Mutating a nanobody against the transcriptional regulator YqjI

The target is the transcriptional regulator YqjI from Bacillota, or possibly one domain of it: MKIQENLKRGMTELLILHLLKEDDMYGYQLTQELEKRSEGLFILKEGTMYPSLYRLIDKGMISDRKELIGKRRVRVYYHIEQAGIEYLDAIYGEYLSITEGIHKILNYTGE

The starting nanobody, numbered sequentially rather than by an antibody scheme: QLQLVESGGGLVQAGGSLRLSCTASGSTTFMGWFRQGPGKEREFVAVIDVDDGSTYYVDSVKGRFTISRDNAKNTLYLQMNSLKSEDTAVYYCAAEASSPPGVFYWGKGTRVTVSS

Here is the predicted structure of the unmutated complex.
Amino acid sequence: MKIQENLKRGMTELLILHLLKEDDMYGYQLTQELEKRSEGLFILKEGTMYPSLYRLIDKGMISDRKELIGKRRVRVYYHIEQAGIEYLDAIYGEYLSITEGIHKILNYTGE
Amino acid sequence: QLQLVESGGGLVQAGGSLRLSCTASGSTTFMGWFRQGPGKEREFVAVIDVDDGSTYYVDSVKGRFTISRDNAKNTLYLQMNSLKSEDTAVYYCAAEASSPPGVFYWGKGTRVTVSS
């Protein structure tokens, strides 16, 4: 469903950018940090995460650097770019605004 | 050690089609295609999640290229339709092994040349 896909993508991108703002990380590290910091509530499979990473790279929000470990074997670290920091701030701001609106609706008395 | 063997490259006329294959020698968590054109950096083309089959494509190939995987054969495919001269590149299969995590493996590449 299109709405669910867009919402899921936005949350995944928000969290990836947040982690990379703190430090460069490789893909497995990102999944481990998400699970650890959410106390198991946010589990992102590596196969699901990589499409989000490559989308962010394609948009210029993050970059990668390769650390060679052998012939045709690399560890890929991701790095947030200035455009990614701005995008993170924008989507976090929208998240806060939507969350506030939801709380106002849920708490609406009408009286 | 994960081994990746690509095949299916060749010379093709603009507007034509070509199918690339890549066989992995072991368990993977992710597989994808990258390419490097003459004088360019290696760029992302398409990826597929090994478990749930979700895919993502670079905008320049959306609607023309289809990535797919045969789980039984541990083989990744790239169906390339409506080929353009800018698709000329060496195409690389890439995968992340299930163990050790966080390590990418690359094949030797297969050359695709699109003539006008």

All structures and binding effects described here are computed, not measured.

1. The nanobody mutation D51Q is predicted to be damaging. D51 only grazes target K45, and the mutant cannot be placed on the target with confidence, so the contacts do not explain the loss. The starting design remains the parent sequence, the best so far and the basis for the next mutant.

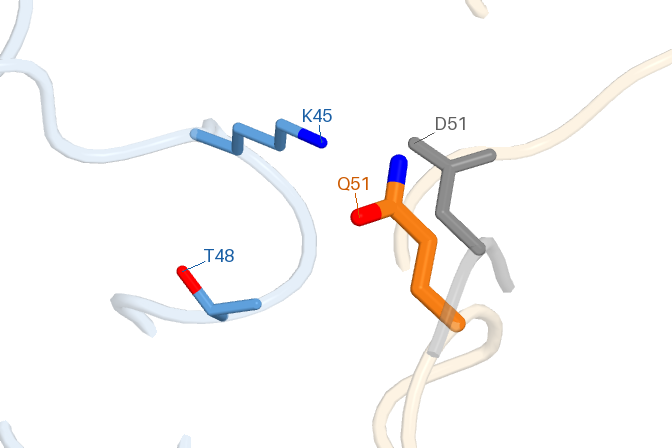
D51Q beside target K45 and T48, with the old side chain in gray, the new one in orange and target residues in blue. Dashes in these pictures mark polar contacts in a single prediction; the discussion ignores those that don't recur across predictions.

2. Together, F30S, E96I and G102V are expected to reduce affinity. In the parent sequence, F30 lies against target Y50 and Y54, E96 hydrogen-bonds to target Y50 near the like-charged E46, and G102 makes only glancing contacts. No reliable binding mode emerges for the mutant. Losing the aromatic ring may matter, but the mutations cannot be judged separately, and none is kept.

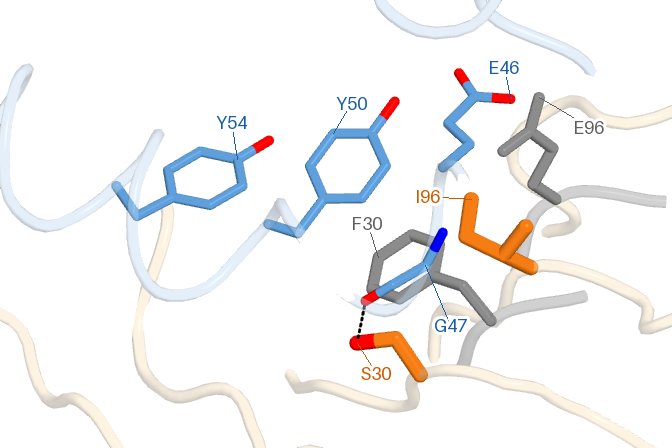
F30S and E96I with target E46, G47, Y50 and Y54.

3. F104R is predicted to be strongly advantageous. The phenylalanine rests on target Y50 and V76 while its backbone pairs with that of target V74. Arginine keeps the pairing and the V76 contact and adds hydrogen bonds to target Y54 and Y78, while binder V47 picks up target Y50. A long polar side chain reaching the tyrosine hydroxyls plausibly explains the gain in this background. This mutant becomes the parent sequence.

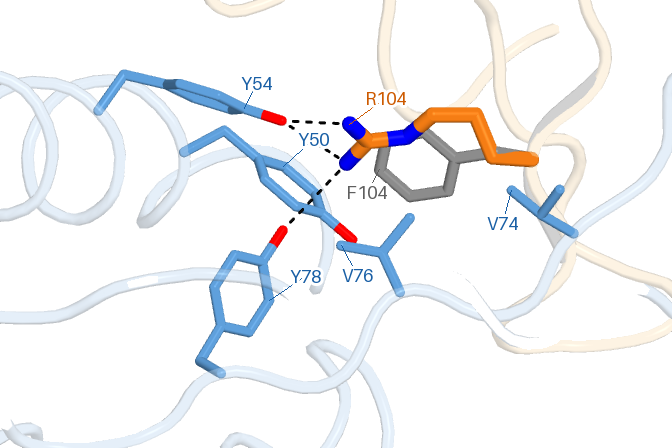
F104R with target Y50, Y54, V74, V76 and Y78.

4. With T29S, S54G and R104M, the nanobody is far less likely to bind, by the model. Binder T29 and S54 only brush the target, whereas R104 makes side-chain hydrogen bonds that methionine cannot replace. That makes R104M the natural suspect, but it is not tested alone, and the mutant gives no trustworthy complex to inspect. The parent sequence stands.

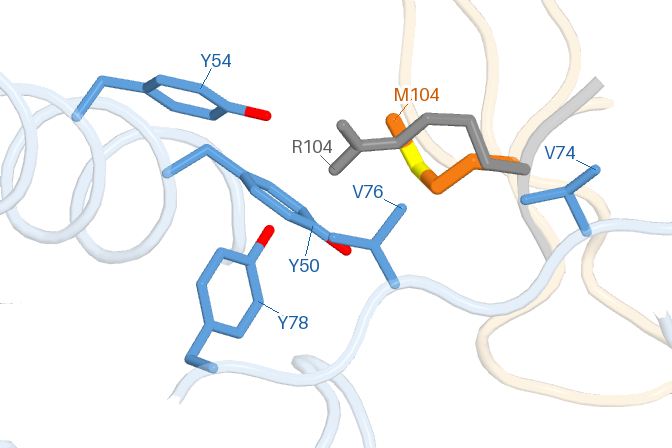
R104M with target Y50, Y54, V74, V76 and Y78.

5. V47W is expected to reduce affinity. Valine fits against target Y50, P51 and Y54, of which tryptophan keeps only Y50. Binder F30 also loses target Y54, binder D49 loses target T48, and binder Y56 gives up a hydrogen bond to target D58. The bulky ring probably shifts the surrounding interface, and a new salt bridge from binder D52 to target K45 does not compensate. Valine stays.

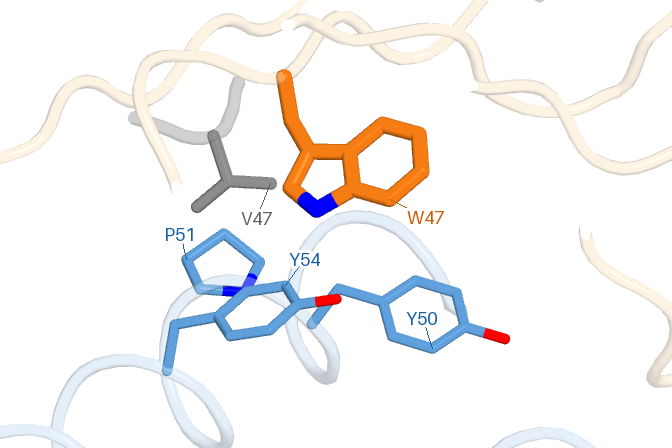
V47W against target Y50, P51 and Y54.

6. D49S is expected to enhance affinity. Where the aspartate simply leans on target T48, serine hydrogen-bonds to the backbone of target G47 and T48 and sits against P51. Binder D51 also gains a hydrogen bond to the target G47 backbone. A small, neutral hydroxyl seems to fit this stretch of helix more closely than a carboxylate does. S49 joins R104 in the parent sequence.

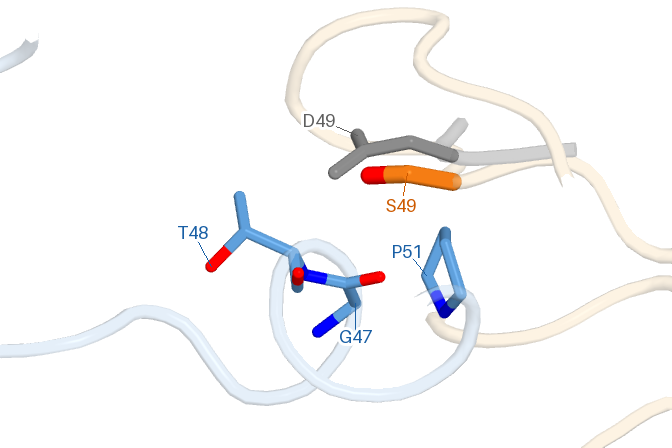
D49S with target G47, T48 and P51.

7. The combination of D51Q, E96I and R104F is predicted to be advantageous. Q51 hydrogen-bonds to the backbone of target T48 as well as G47. I96 trades a hydrogen bond to target Y50 for nonpolar contact with it, and removes a negative charge near target E46. F104 gives up the arginine's bonds to the tyrosines but lies against target Y50, V74 and V76. Nearby, binder F30 gains target P51, binder V47 loses target Y50, and the binder G102 backbone switches its hydrogen bond from target R75 to E46. No single mutation can take the credit. Since D51Q alone was unfavorable and arginine earlier beat phenylalanine, context appears to matter. All three enter the parent sequence.

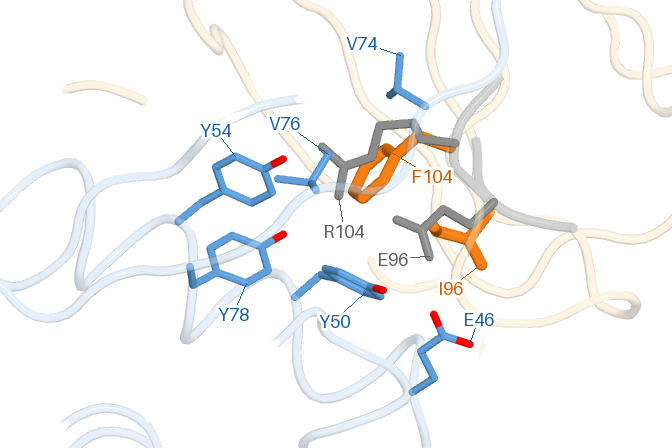
R104F and E96I with target E46, Y50, Y54, V74, V76 and Y78.

8. Y56D is predicted to be severely damaging. The tyrosine spreads across target P51, Y54, R55 and D58 and hydrogen-bonds to D58. Aspartate forms a salt bridge and a backbone hydrogen bond with target R55, but no longer reaches Y54 or D58. The charge pair is apparently a poor substitute for the ring's broad coverage, and Y56 is retained.

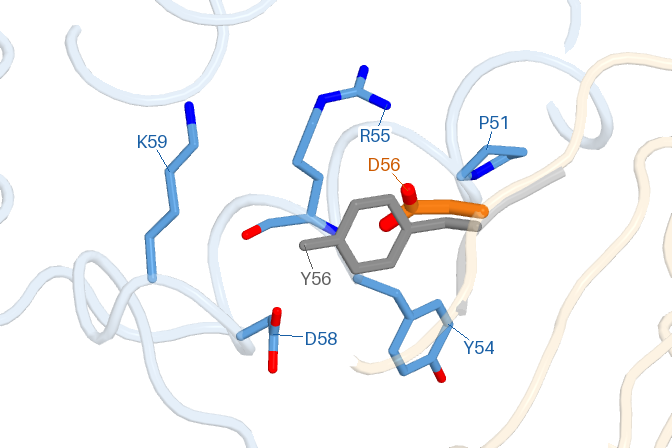
Y56D with target P51, Y54, R55, D58 and K59.

9. Y105T is predicted to be tolerated, with essentially no change. The tyrosine lies along target R73, whereas threonine only skims R72 and R73, and binder F104 and W106 lose their packing against target V74. These contacts seem to contribute little. With nothing gained, the parent sequence keeps Y105.

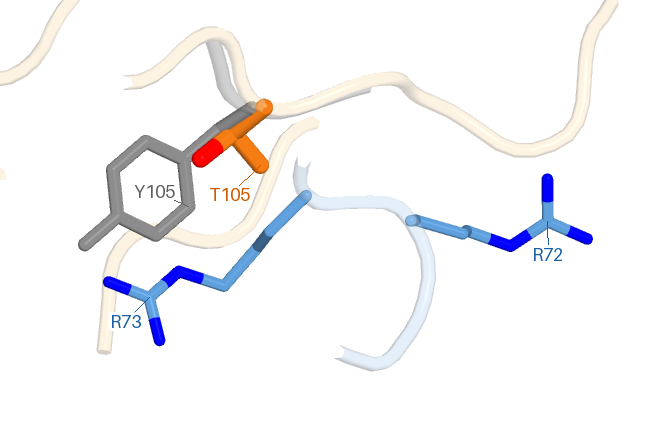
Y105T beside target R72 and R73.

10. The Q51K mutant is less likely to bind, by the model. Lysine still touches target K45, but it brings a positive charge close to that residue and loses the glutamine's hydrogen bonds to the backbone of target G47 and T48. Both effects probably count against it, and Q51 stays.

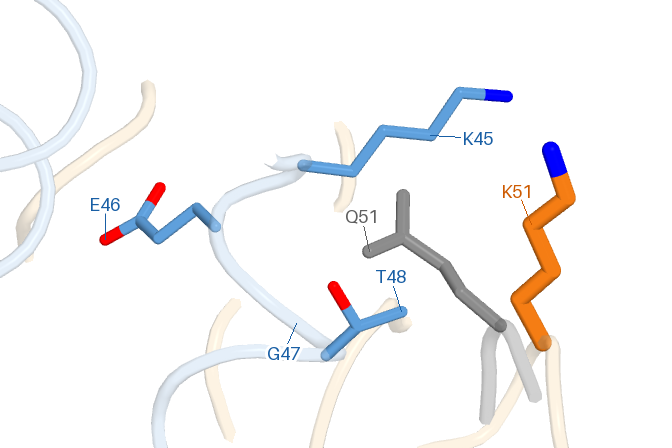
Q51K with target K45, E46, G47 and T48.

11. Introducing Y56W, I96A and Y105W is expected to reduce affinity. W56 holds on to target R55 and the hydrogen bond to D58, but loses P51 and Y54. A96 scarcely reaches target Y50, while W105 meets target R73 much as tyrosine did. Thinner packing along the target helix is a likely cause, though the blame cannot be divided. The parent sequence is unchanged.

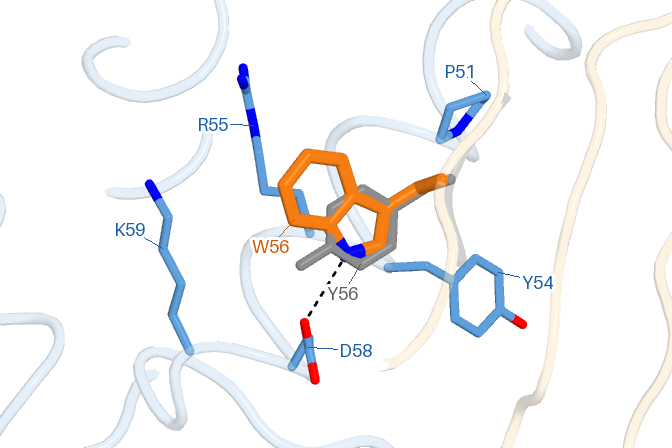
Y56W with target P51, Y54, R55, D58 and K59.

12. S49D, P101G and G102P together are predicted to be highly damaging. In the parent sequence, S49 bonds to the backbone of target G47 and T48, P101 rests on target Y28, and the G102 backbone bonds to target E46. The mutant has no convincing placement. Moving the proline could reshape the loop and removes the amide hydrogen at binder position 102, but S49D could equally be responsible. None is carried forward.

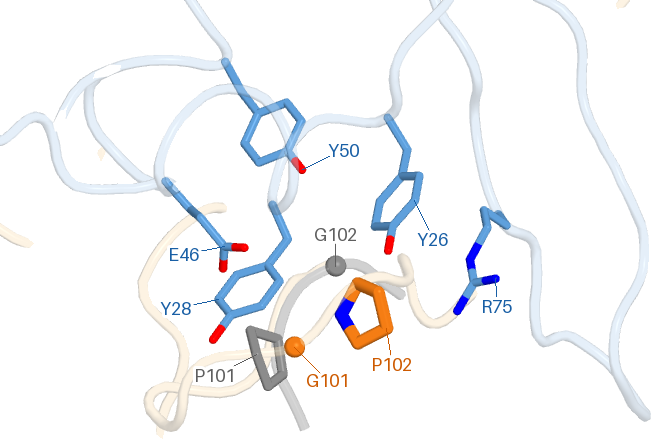
G102P and P101G with target Y26, Y28, E46, Y50 and R75.

13. S49K is expected to reduce affinity sharply. Lysine touches target G47 and T48 without the serine's hydrogen bonds. Binder Q51 also loses its bonds to that backbone and its contact with target K45. The long side chain probably crowds the site and displaces its neighbor, so the mutation is dropped.

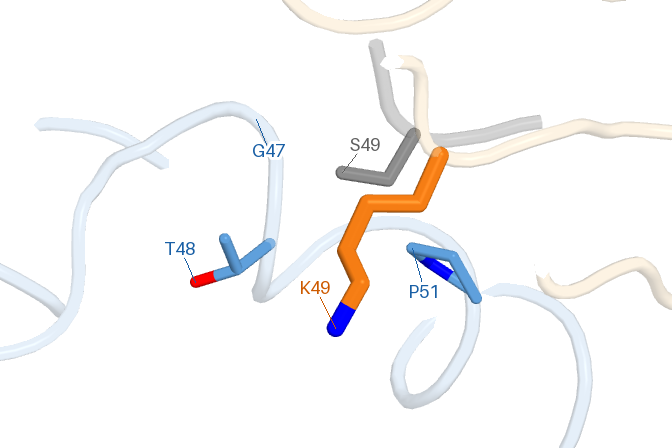
S49K with target G47, T48 and P51.

14. By the model, F30N makes the nanobody less likely to bind. Phenylalanine spans target Y50, P51 and Y54. Asparagine keeps Y50 and finds a hydrogen bond to the target G47 backbone, but leaves P51 and Y54. Binder S49 also slips off target P51, and binder Q51 loses its bond to target T48. This patch of rings seems better served by an aromatic partner, and F30 remains.

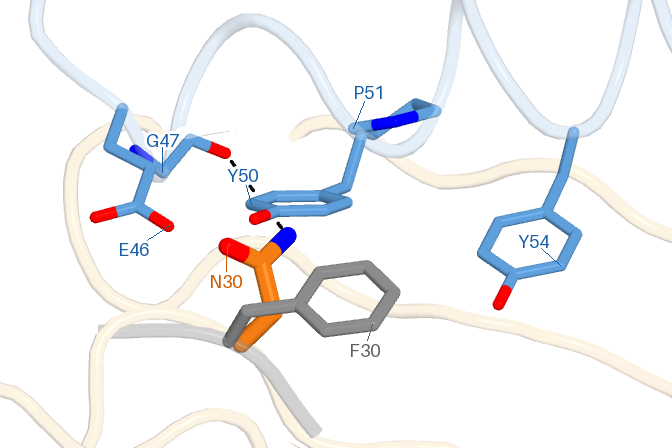
F30N with target E46, G47, Y50, P51 and Y54.

15. The mutant carrying T28I, S49D and Q51D is far less likely to bind, by the model. Binder position 28 has no consistent contact before or after. Both aspartates lose the hydrogen bonds to the backbone of target G47 and T48, although D51 forms a salt bridge with target K45. Losing the hold on the backbone probably outweighs that attraction. The parent sequence stands.

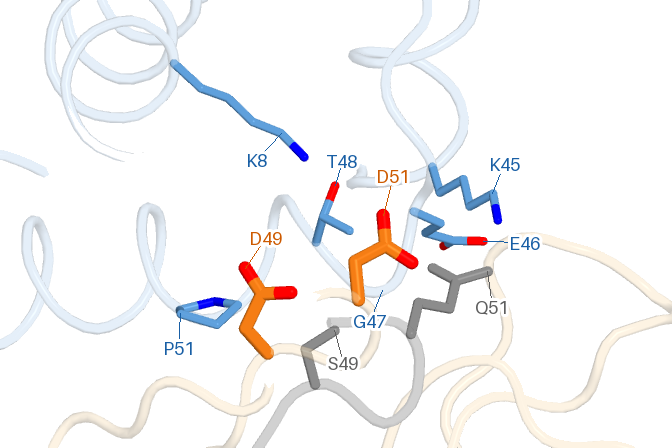
Q51D and S49D with target K8, K45, E46, G47, T48 and P51.

16. On its own, S49D is predicted to be severely damaging. Aspartate keeps a hydrogen bond to the backbone of target T48, but loses the one to G47 and the contact with P51. Binder F30, F44 and V47 also part from target P51, D58 and Y54, respectively. This reversion could by itself account for much of the loss in mutants 12 and 15. Serine is kept.

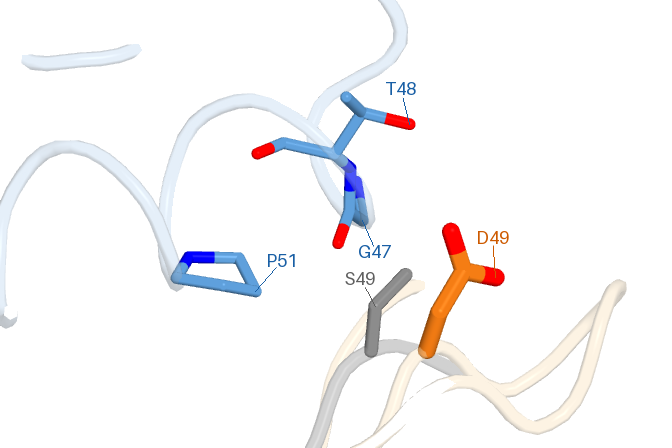
S49D with target G47, T48 and P51.

17. Combining Q51S, Y56S and Y105D is expected to reduce affinity. S51 no longer bonds to the backbone of target G47 and T48, and S56 keeps only target P51 from the tyrosine's footprint. D105 gains a salt bridge with target R73, which apparently cannot offset the two shortened side chains. The mutant is not adopted.

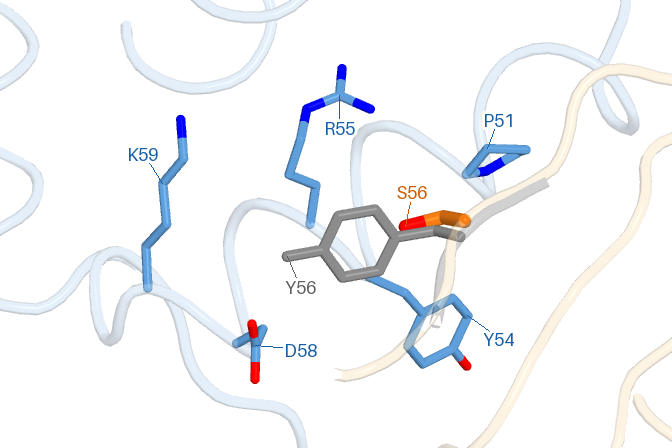
Y56S with target P51, Y54, R55, D58 and K59.

The best design overall is mutant 7, which differs from the start by D49S, D51Q and E96I, with position 104 back to phenylalanine. Its interface is predicted with confidence, and by the model it is far more likely to bind than the starting nanobody.

Its sequence is: QLQLVESGGGLVQAGGSLRLSCTASGSTTFMGWFRQGPGKEREFVAVISVQDGSTYYVDSVKGRFTISRDNAKNTLYLQMNSLKSEDTAVYYCAAIASSPPGVFYWGKGTRVTVSS

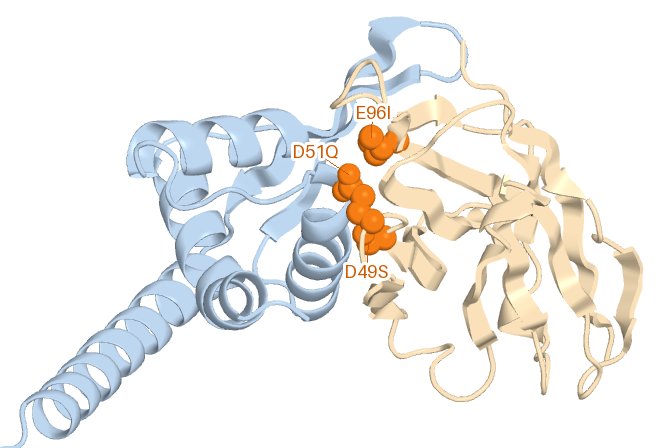
The final complex, with the target in pale blue, the binder in pale orange and the side chains that differ from the start as orange spheres.

The predictions favor a binder that meets the backbone of target G47 and T48 with neutral hydrogen-bonding side chains. Serine at binder position 49 has the clearest support, with aspartate and lysine both doing much worse. Glutamine suits position 51 in the final background, though it was unfavorable in the starting one. Further along the helix, target Y50, P51 and Y54 favor aromatic and nonpolar cover: phenylalanine at binder position 30, tyrosine at 56 and a compact valine at 47. Isoleucine at 96 fits this pattern, but is never tested alone.

On the neighboring target strand and loop, binder F104 and W106 pair backbone to backbone with target V74 and R72. Position 104 can use either phenylalanine for packing or arginine for hydrogen bonds, and arginine does far better in the only direct comparison. Position 105 accepts threonine. The predictions argue against extra bulk at binder positions 47 and 49, a positive charge beside target K45, and small polar replacements for binder F30 or Y56. New salt bridges rescue none of the mutants that sacrifice close packing or hydrogen bonds to the target backbone.